# Reshaping a minibinder against a Desulfosarcina glycosyl transferase

The target is a glycosyl transferase family 1 domain-containing protein from Desulfosarcina.

Target sequence: MKKYALSTGYASNRISIVPNGIANDWLIEKIDFKKPSGRLLYVGRLSKIKGIHNIIMSLHYLQKCYTEDIVLTIIGSGDQDYIAYLKSLITRYNLMKTVRFQGKLSYQDLKYIYTQHDLLIVSSIYQEPFGLILIEAMSRGLPVIASDIGGPSEIVEDQITGLLYSPDDPKDLAKKIEYILTDHTLYNTIRKNALSKVKQHYLIDKVAIKIEQTLHGLIKNNKHESETIS

Starting minibinder: SSFPEQLAALILLIFSFRRQLKRRRREAEEGGDEAAAAAISAILARVERLMGQAEELFRSLSPDQQREVRRLLREAQ

Predicted complex (target, then binder):
């Protein structure tokens, strides 16, 4: 990741200043109170820059201080050398019954998977444009812990619509996982606030309407300026 | 920000949004979700009309302003 992308929140090879949007039918109808049971989720490419190894390391710390059962489901595909490394960490930490690799899923299967879990973890080490997975989870009532880097930190408001943890820091990640899983009021408040934020800002039709309003404003201002001057 | 800057930013937003919608429509089609694909197609039609209006606004600008918009669009890619 280039220095410019980290300092400005842009990924240099994917520079785009475009809000992501989600279809209305992704919105969960109601946030009912939920007692989480430690079902953690990762969705994305399996590569070093996505930092999945930090999630696995965080589970090692959680084994020492958290007494409830934890399961991590990993959805995605990627670099076989990196996957082999992840599996070596899982073996070393005796996490073979805790971590499951599920492969890639379709867009529609993901819609339902989000509701079958308790917490999404976004573990990227470097700045990248990343909002679709976050917005999807938030729309399904799944709270998010994300790295405190650009992209994710532009969508997640810490302790309000999700939690942020120090990038590349598995000990801090473990603390944030324990925190949100044990404070059920915070857990459910975050779910409610995140859904509200998606409804307000990240629906595809609202994005289209805002684009239209902005364009029509520019057209109006151009006509007014032309009539006034000429 | 200047009028050329505002128009360039809006054009970039429309391009990126259209690209995202096309990708999502393909994913819905591959997943057999005909209703989602149709809903996305309706939004795409609206976006195409907005692109046409943005192009018309661009053509109404002075040559200097058009040059500035083109420069900003190229720099963003």
């Amino acid at each position: 990741m280039k220095k410019y992308a980290l300092s400005t929140g842009y990924a240099s090879n994917r520079i785009s200043i475009v809000p992501n949007g989600i279809a209305n039918d992704w919105l969960i109808e109601k946030i009912d109170f939920k007692k989480p049971s430690g079902r953690l989720l990762y969705v994305g490419r399996l590569s070093k820059i996505k930092g999945i190894h930090n999630i696995i390391m965080s589970l090692h710390y959680l084994q020492k201080c958290y007494t409830e059962d934890i399961v991590l489901t990993i959805i995605g595909s990627g670099d076989q050398d990196y996957i082999a490394y992840l599996k070596s960490l899982i073996t070393r930490y005796n996490l073979m019954k805790t971590v499951r690799f599920q492969g890639k899923l379709s867009y529609q299967d993901l819609k339902y998977i989000y509701t079958q879990h308790d917490l999404l973890i976004v573990s990227s080490i470097y700045q990248e444009p990343f909002g679709l997975i976050l917005i999807e989870a938030m729309s399904r009532g799944l709270p998010v812990i994300a790295s405190d880097i650009g992209g994710p930190s532009e969508i997640v408001e810490d302790q309000i619509t999700g939690l942020l943890y120090s990038p590349d820091d598995p000990k801090d990640l473990a603390k944030k996982i324990e925190y949100i899983l044990t404070d059920h009021t915070l857990y459910n408040t975050i779910r409610k606030n995140a859904l509200s934020k998606v409804k307000q800002h990240y629906l595809i039709d609202k994005v289209a309407i805002k684009i239209e309003q902005t364009l029509h404003g520019l057209i109006k201002n151009n006509k007014h300026e032309s009539e006034t001057i000429s | 920000s200047s009028f050329p800057e505002q128009l360039a930013a809006l054009i970039l937003l429309i391009f990126s949004f259209r690209r995202q919608l096309k990708r999502r429509r393909r994913e819905a089609e591959e997943g057999g979700d005909e209703a989602a694909a149709a809903a996305i197609s309706a939004i795409l039609a609206r976006v195409e009309r907005l692109m046409g209006q943005a192009e018309e606004l661009f053509r109404s600008l002075s040559p200097d302003q058009q040059r500035e918009v083109r420069r900003l669009l190229r720099e963003a890619q």

All structures and binding effects described here are computed predictions rather than measurements.

## The faces of helices 1 and 2

The first mutant is L13D. In the starting design, Leu13 on binder helix 1 rests against the target's Val18, Pro19 and Ile211. Predicted binding is essentially unchanged, so the starting design remains the current lead. Asp13 gives up those nonpolar contacts and forms a salt bridge with target Arg14, which may repay what is lost.

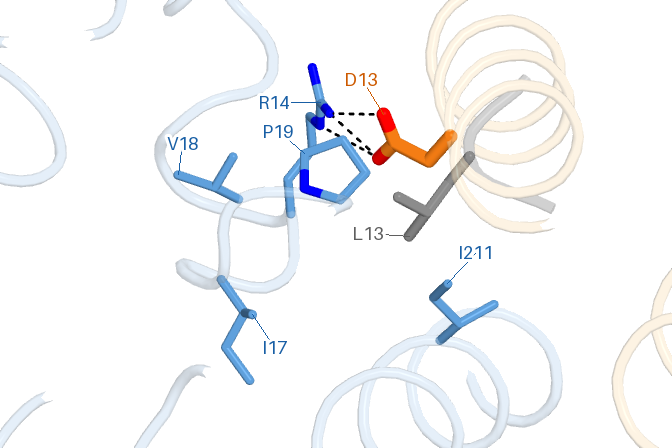
L13D beside target Arg14, Val18, Pro19 and Ile211, with the old side chain gray, the new one orange and target residues blue. Each close-up shows one of several predicted models, with close polar atoms joined by dashes; some don't hold up in repeat predictions, and the text doesn't count them.

On binder helix 2, Q53M replaces a glutamine that hydrogen-bonds to target His216. The mutant ranks about level with the current lead and is not kept. Met53 lies against target Leu215 and His216, and the binder's pose shifts. Exchanging a polar bond for nonpolar contact appears to be an even trade here.

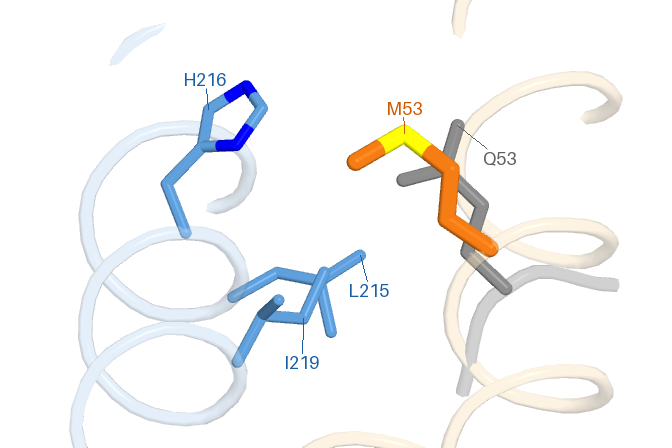
Q53M with target Leu215, His216 and Ile219.

F17W/R24K/D33S alters helix 1 and the loop after it. Binder Phe17 contacts target Ile204, Val207, Ala208 and Ile211, while binder Arg24 meets target Leu132 and hydrogen-bonds to the Gly21 backbone. Binder Asp33 hydrogen-bonds to target Gln108 and sits near the like-charged Asp25. Together the swaps are expected to hurt, and they are dropped.

In a shifted pose, Trp17 keeps the same partners, Lys24 keeps the backbone bond but loses Leu132, and Ser33 only grazes Asp25. Either the lost contacts or the bulkier ring could be responsible.

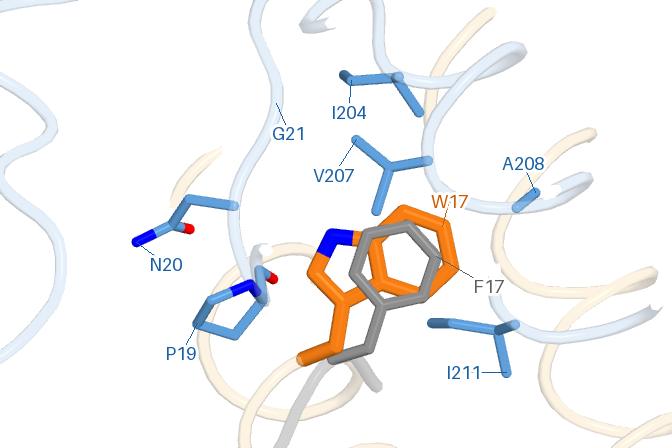
F17W among target Pro19, Ile204, Val207, Ala208 and Ile211.

A39Q lengthens a helix 2 alanine that has no stable contact with the target. This swap is predicted to boost binding, and the mutant becomes the current lead. Gln39 reaches target Ala23, Asn24 and Ile204, hydrogen-bonding to both the side chain and the backbone of Asn24. An amide can donate and accept hydrogen bonds, which probably makes it a good match for this spot.

Elsewhere, binder Gln20 settles against target Asn20, while binder Leu13 loses target Val18 and binder Arg24 loses its bond to target Gly21. The new attachment seems to outweigh those losses.

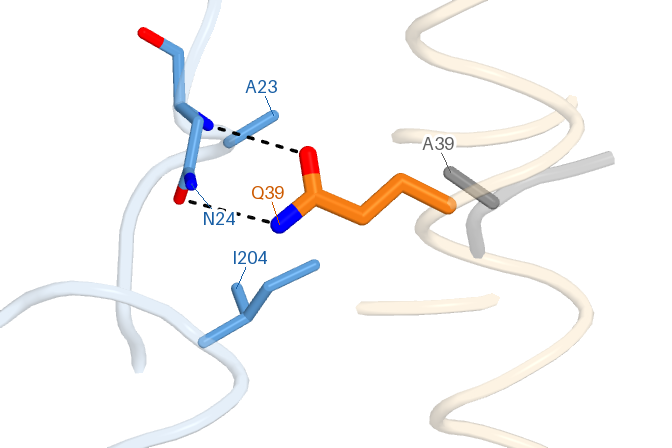
A39Q with target Ala23, Asn24 and Ile204.

## The binder's C-terminal end

A76N changes a helix 3 alanine that makes no lasting contact with the target. The ranking hardly moves, and the current lead stays. Asn76 does touch target Leu6, so a new contact in a model need not bring a predicted gain.

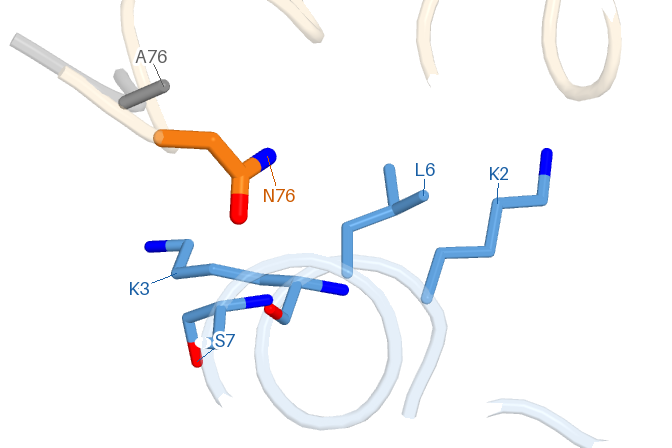
A76N near target Lys2, Lys3, Leu6 and Ser7.

Q77M replaces the binder's terminal glutamine, which just brushes target Met1. With predicted binding unchanged, the swap is left behind. Met77 finds no consistent partner, suggesting that this end of the chain contributes little.

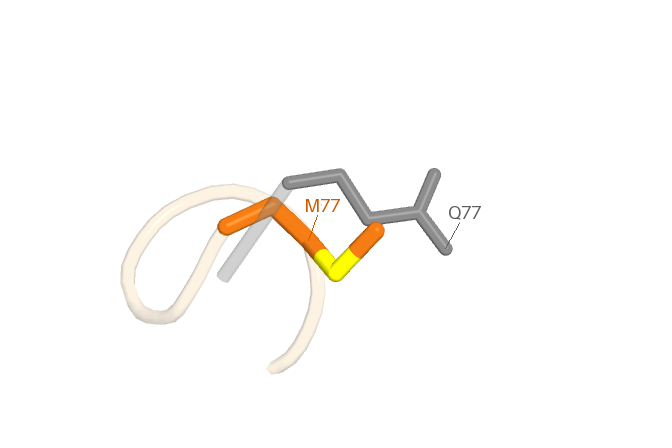
Q77M, with no target residue close enough to be drawn.

## Around target Ile204 and Leu215

A9F/L10S/Q39F spans helices 1 and 2. Binder Ala9 lightly touches target Tyr10 and Ile15, and binder Leu10 nestles against target Thr214, Leu215 and Leu218. Binder Gln39 holds its hydrogen bonds to target Asn24. The mutant ranks lower and is discarded.

The pose shifts, with Phe9 reaching target Tyr4 and Ile17 while Ser10 scarcely meets the leucine's former partners. Phe39 lies against target Asn24, Ile204 and Asp205, but its ring cannot replace the amide's hydrogen bonds. Binder Arg24 trades a salt bridge with target Glu136 for the Gly21 backbone bond, and binder Leu50 loses target Ile211. The losses at positions 10 and 39 are plausible causes, though neither is isolated.

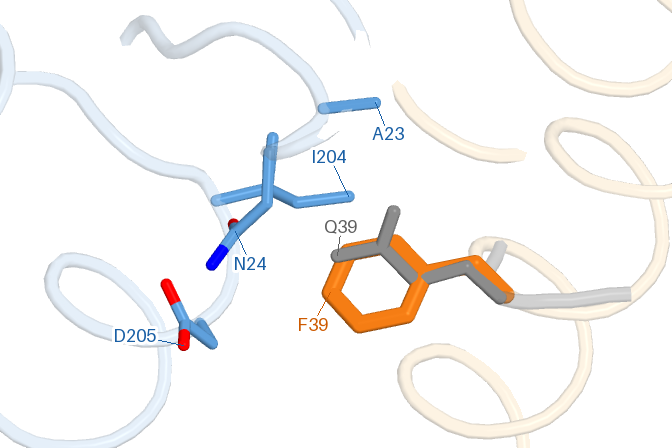
Q39F with target Ala23, Asn24, Ile204 and Asp205.

I43V trims one carbon from a helix 2 residue that contacts target Ile204 and Asp205. Predicted binding is improved, and Val43 joins Gln39 in the current lead. Valine touches the same residues, so the contacts do not explain the gain. Perhaps the smaller branched side chain fits the space more comfortably.

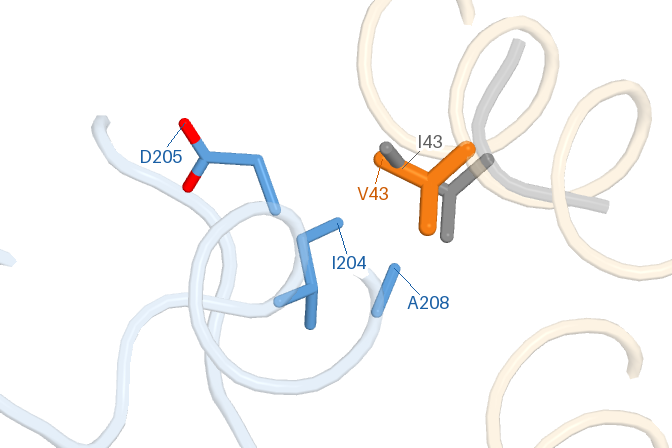
I43V beside target Ile204, Asp205 and Ala208.

## From the target's Gly21 loop to Glu212

Next comes L13A/R24Q/L50T. In the current lead, binder Leu13 touches target Ile17 and Pro19, and binder Arg24 contacts target Leu132 and pairs with Glu136. Binder Leu50 lies along target Ile211, Glu212 and Leu215. The combination ranks higher, and all three swaps are carried forward.

Ala13 retains Pro19 and Thr50 retains Glu212. Gln24 gives up the salt bridge but keeps Leu132 and hydrogen-bonds to the target's Gly21 backbone. Binder Phe17 and Arg46 gain contact with target Asn20 and Glu212, respectively, while binder Gln20 and Gln53 lose their hydrogen bonds to target Asn20 and His216. Smaller side chains may let the helices seat more comfortably, but no single swap can claim the credit.

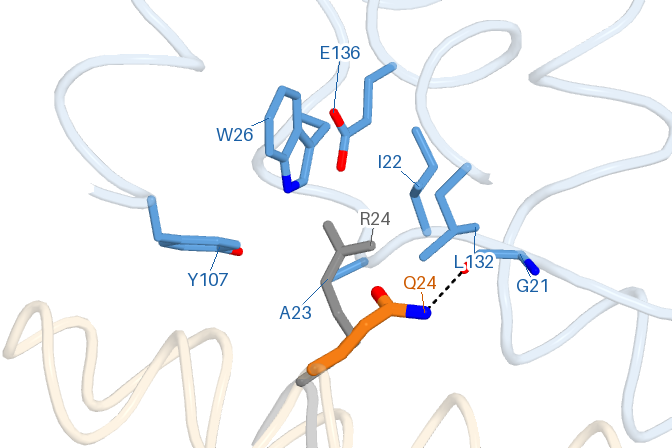
R24Q with target Gly21, Tyr107, Leu132 and Glu136.

## Along helix 1

K22I replaces a binder lysine that has no regular partner on the target. Predicted binding is unchanged, and the lysine stays. Ile22 also makes no steady contact, so the position probably lies outside the interface.

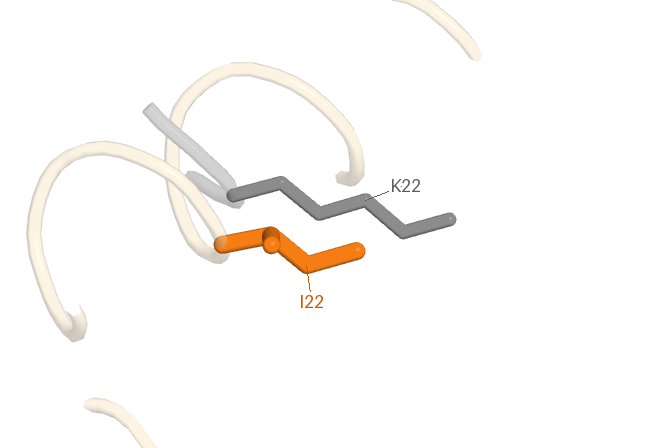
K22I, with no target residue within drawing range.

L10I moves the branch point of the binder side chain that meets target Thr214, Leu215 and Leu218. The mutant ranks alongside the current lead without replacing it. Ile10 keeps those partners, which suggests that either aliphatic shape will serve. The hydrogen bonds from binder Gln20 to target Asn20 and from binder Gln53 to target His216 return, while the recently gained contacts of binder Phe17 and Arg46 slip away.

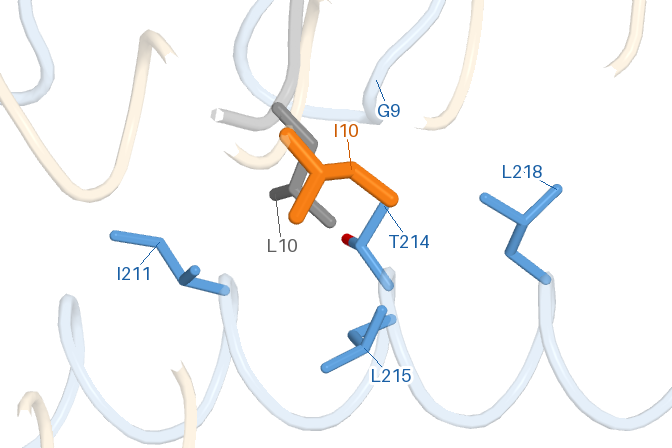
L10I against target Thr214, Leu215 and Leu218.

F17I/L61T/Q77N combines a helix 1 swap with two in loops. Binder Phe17 now spans target Pro19, Asn20, Ile204, Val207, Ala208 and Ile211, whereas binder Leu61 and Gln77 only skim target Asn222 and Lys3, respectively. Predicted binding is sharply reduced, and the current lead stands.

Ile17 keeps only Pro19, Val207 and Ile211, neither new loop residue holds a contact, and binder Ala54 loses target Leu215. The likeliest cause is that isoleucine cannot cover the surface a broad aromatic ring does, although the accompanying swaps may contribute.

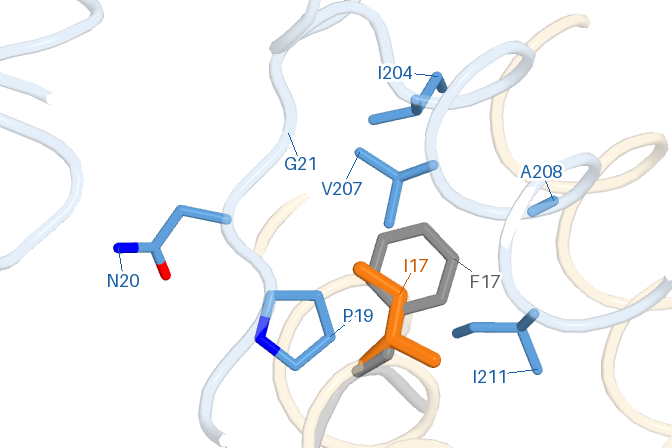
F17I among target Pro19, Asn20, Ile204, Val207, Ala208 and Ile211.

## Helix 2 and the ends of the interface

R46A removes a helix 2 arginine that leans on target Ile209 and forms a salt bridge with Glu212. The swap is expected neither to help nor to hurt, and is not adopted. Ala46 has no stable contact, binder Thr50 loses target Glu212, and binder Phe17 loses target Asn20, while binder Gln53 regains its bond to target His216. The salt bridge may be worth little because both charges must give up some water to pair.

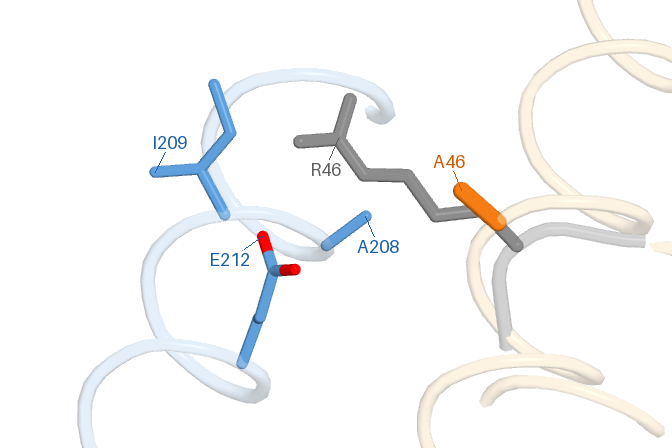
R46A with target Ala208, Ile209 and Glu212.

Q77Y puts an aromatic ring at the binder's terminus, where glutamine grazes target Lys3. The mutant ranks about the same, so the current lead is retained. Like methionine and asparagine before it, tyrosine finds no lasting partner, probably because this position sits at the margin of the site.

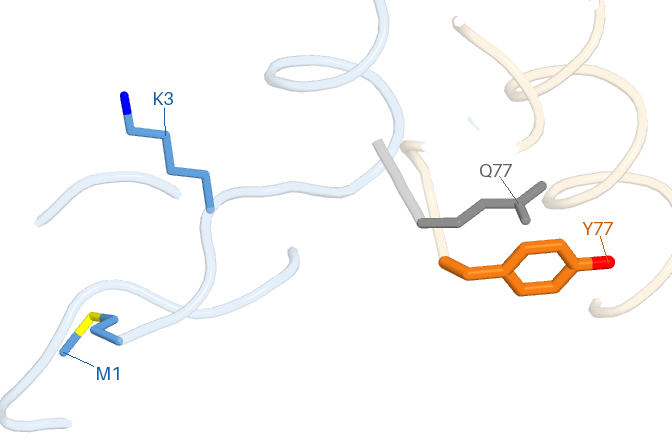
Q77Y near target Met1 and Lys3.

E27Y/L57V/A76I places one swap in each binder helix. Glu27 contacts target Tyr107, Leu57 meets target Leu218, Ile219 and Asn222, and Ala76 brushes target Tyr4. Predicted binding is about unchanged, and none of the swaps is kept.

Tyr27 stays against Tyr107 and bonds through its backbone to target Gln108. Val57 keeps only Ile219, and Ile76 skims target Thr8 and Tyr10. Binder Gln53 regains its bond to target His216, while binder Leu10, Phe17 and Arg46 lose close contact with target Leu218, Asn20 and Glu212, respectively. Gains and losses may cancel.

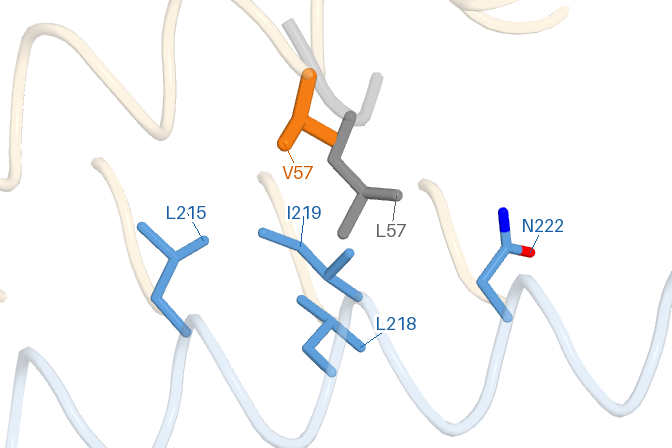
L57V with target Leu215, Leu218, Ile219 and Asn222.

In Q6G/A36Y/I40R, the helix 1 swap replaces Gln6, which rests on target Leu218. On binder helix 2, Ala36 lightly touches target Ala23 and Asp25, and Ile40 contacts target Ile204. The set is predicted to diminish binding greatly and is dropped.

Gly6 hardly reaches Leu218, Tyr36 presses on Ala23, and Arg40 stays against Ile204. The pose shifts, and binder Gln24 loses its bond to target Gly21, binder Glu27 leaves target Tyr107, and binder Asp33 loses a salt bridge with target Lys111. Added bulk on helix 2 may lever this end of the binder out of place, and glycine may also weaken helix 1.

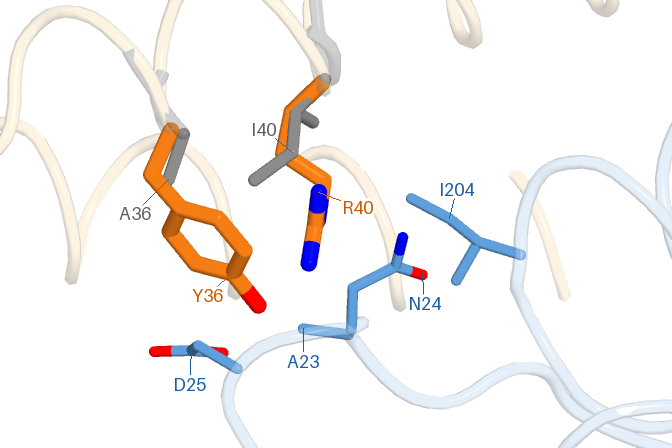
A36Y and I40R near target Ala23, Asn24, Asp25 and Ile204, with the old binder laid onto the new pose.

## The middle of helix 1 and the connecting loop

F17Y/D33N/E75A adds a hydroxyl to the binder ring lying between target Pro19 and Ile204. It also neutralizes binder Asp33, which pairs with target Lys111 near Asp25, and binder Glu75, which has no steady contact. The mutant ranks roughly level, leaving the current lead in place.

Tyr17 preserves most of the ring's contacts and hydrogen-bonds to the Ile204 backbone. Asn33 bonds to Asp25, and Ala75 remains unengaged. Binder Gln20 gains hydrogen bonds to target Asn20 and the backbone of Pro19 and Gly21, while binder Gln24 loses target Leu132. Tyrosine seems tolerated, and the added bonds may merely replace bonds to water.

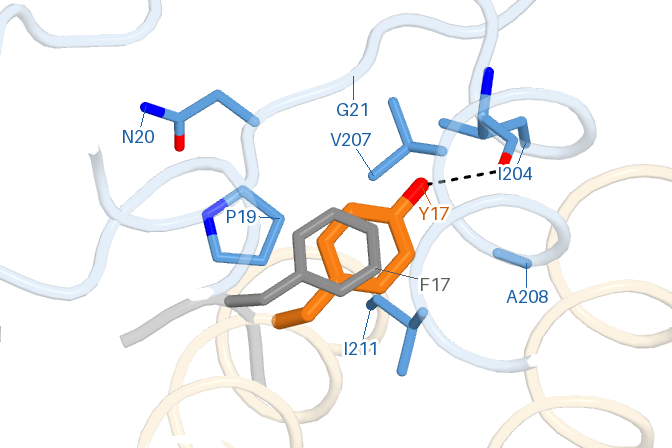
F17Y among target Pro19, Asn20, Ile204, Val207, Ala208 and Ile211.

I14E/D33Y/Q39N changes binder Ile14, which touches target Ile211, and binder Asp33, the partner of target Lys111. It also shortens binder Gln39, which hydrogen-bonds to target Asn24. These swaps are expected to hurt and are not carried forward.

Glu14 still lies against nonpolar Ile211, Tyr33 moves to target Gln108, and Asn39 only grazes target Asn24 and Ile204. Binder Leu10 gains target Ile211 and binder Gln20 bonds to target Gly21, but binder Phe17 loses target Asn20. A charge on a nonpolar surface and an amide too short to reach its partner are both plausible costs.

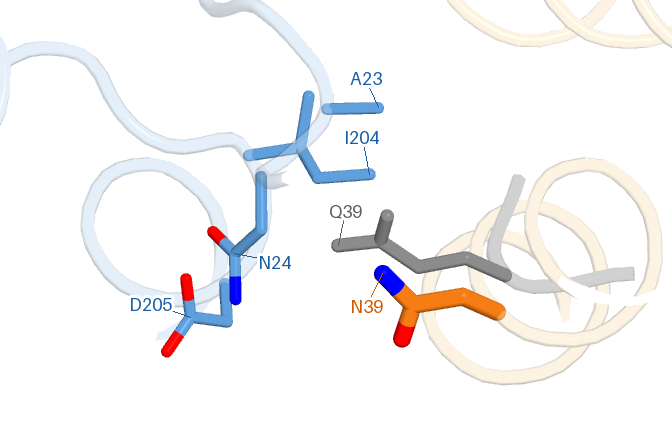
Q39N with target Ala23, Asn24, Ile204 and Asp205.

## The whole interface

The best design overall carries L13A/R24Q/A39Q/I43V/L50T. It ranks far higher than the starting design, and its interface is predicted with confidence.

Final sequence: SSFPEQLAALILAIFSFRRQLKRQRREAEEGGDEAAAAQISAVLARVERTMGQAEELFRSLSPDQQREVRRLLREAQ

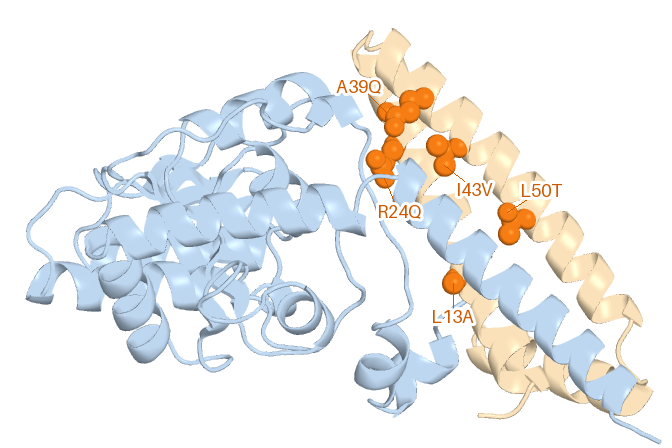
The final complex, with the target pale blue, the binder pale orange and side chains that differ from the start shown as orange spheres.

The predictions favor a largely nonpolar binder face along the target helix running from Ile204 to Asn222. Binder position 17 appears to need an aromatic ring about the size of phenylalanine or tyrosine, position 10 accepts leucine or isoleucine, and position 14 is probably best kept nonpolar. At binder position 43, valine is preferred to isoleucine.

Beside that face, the predictions favor neutral amides long enough to reach the target's Gly21 to Asn24 stretch. Binder Gln39 has the clearest support, since it improves predicted binding as a single swap. Binder Gln24 and the compact Ala13 and Thr50 are supported only as a group. Swaps tried at binder positions 22, 46, 53, 76 and 77 make little predicted difference on their own.

The warnings are less certain because they all come from combined swaps. In the binder, the predictions argue against removing or greatly enlarging the ring at 17, placing serine at 10 or a charge at 14, and giving up the hydrogen bonds of Gln39. They also disfavor bulky residues at 36 and 40 together with glycine at 6.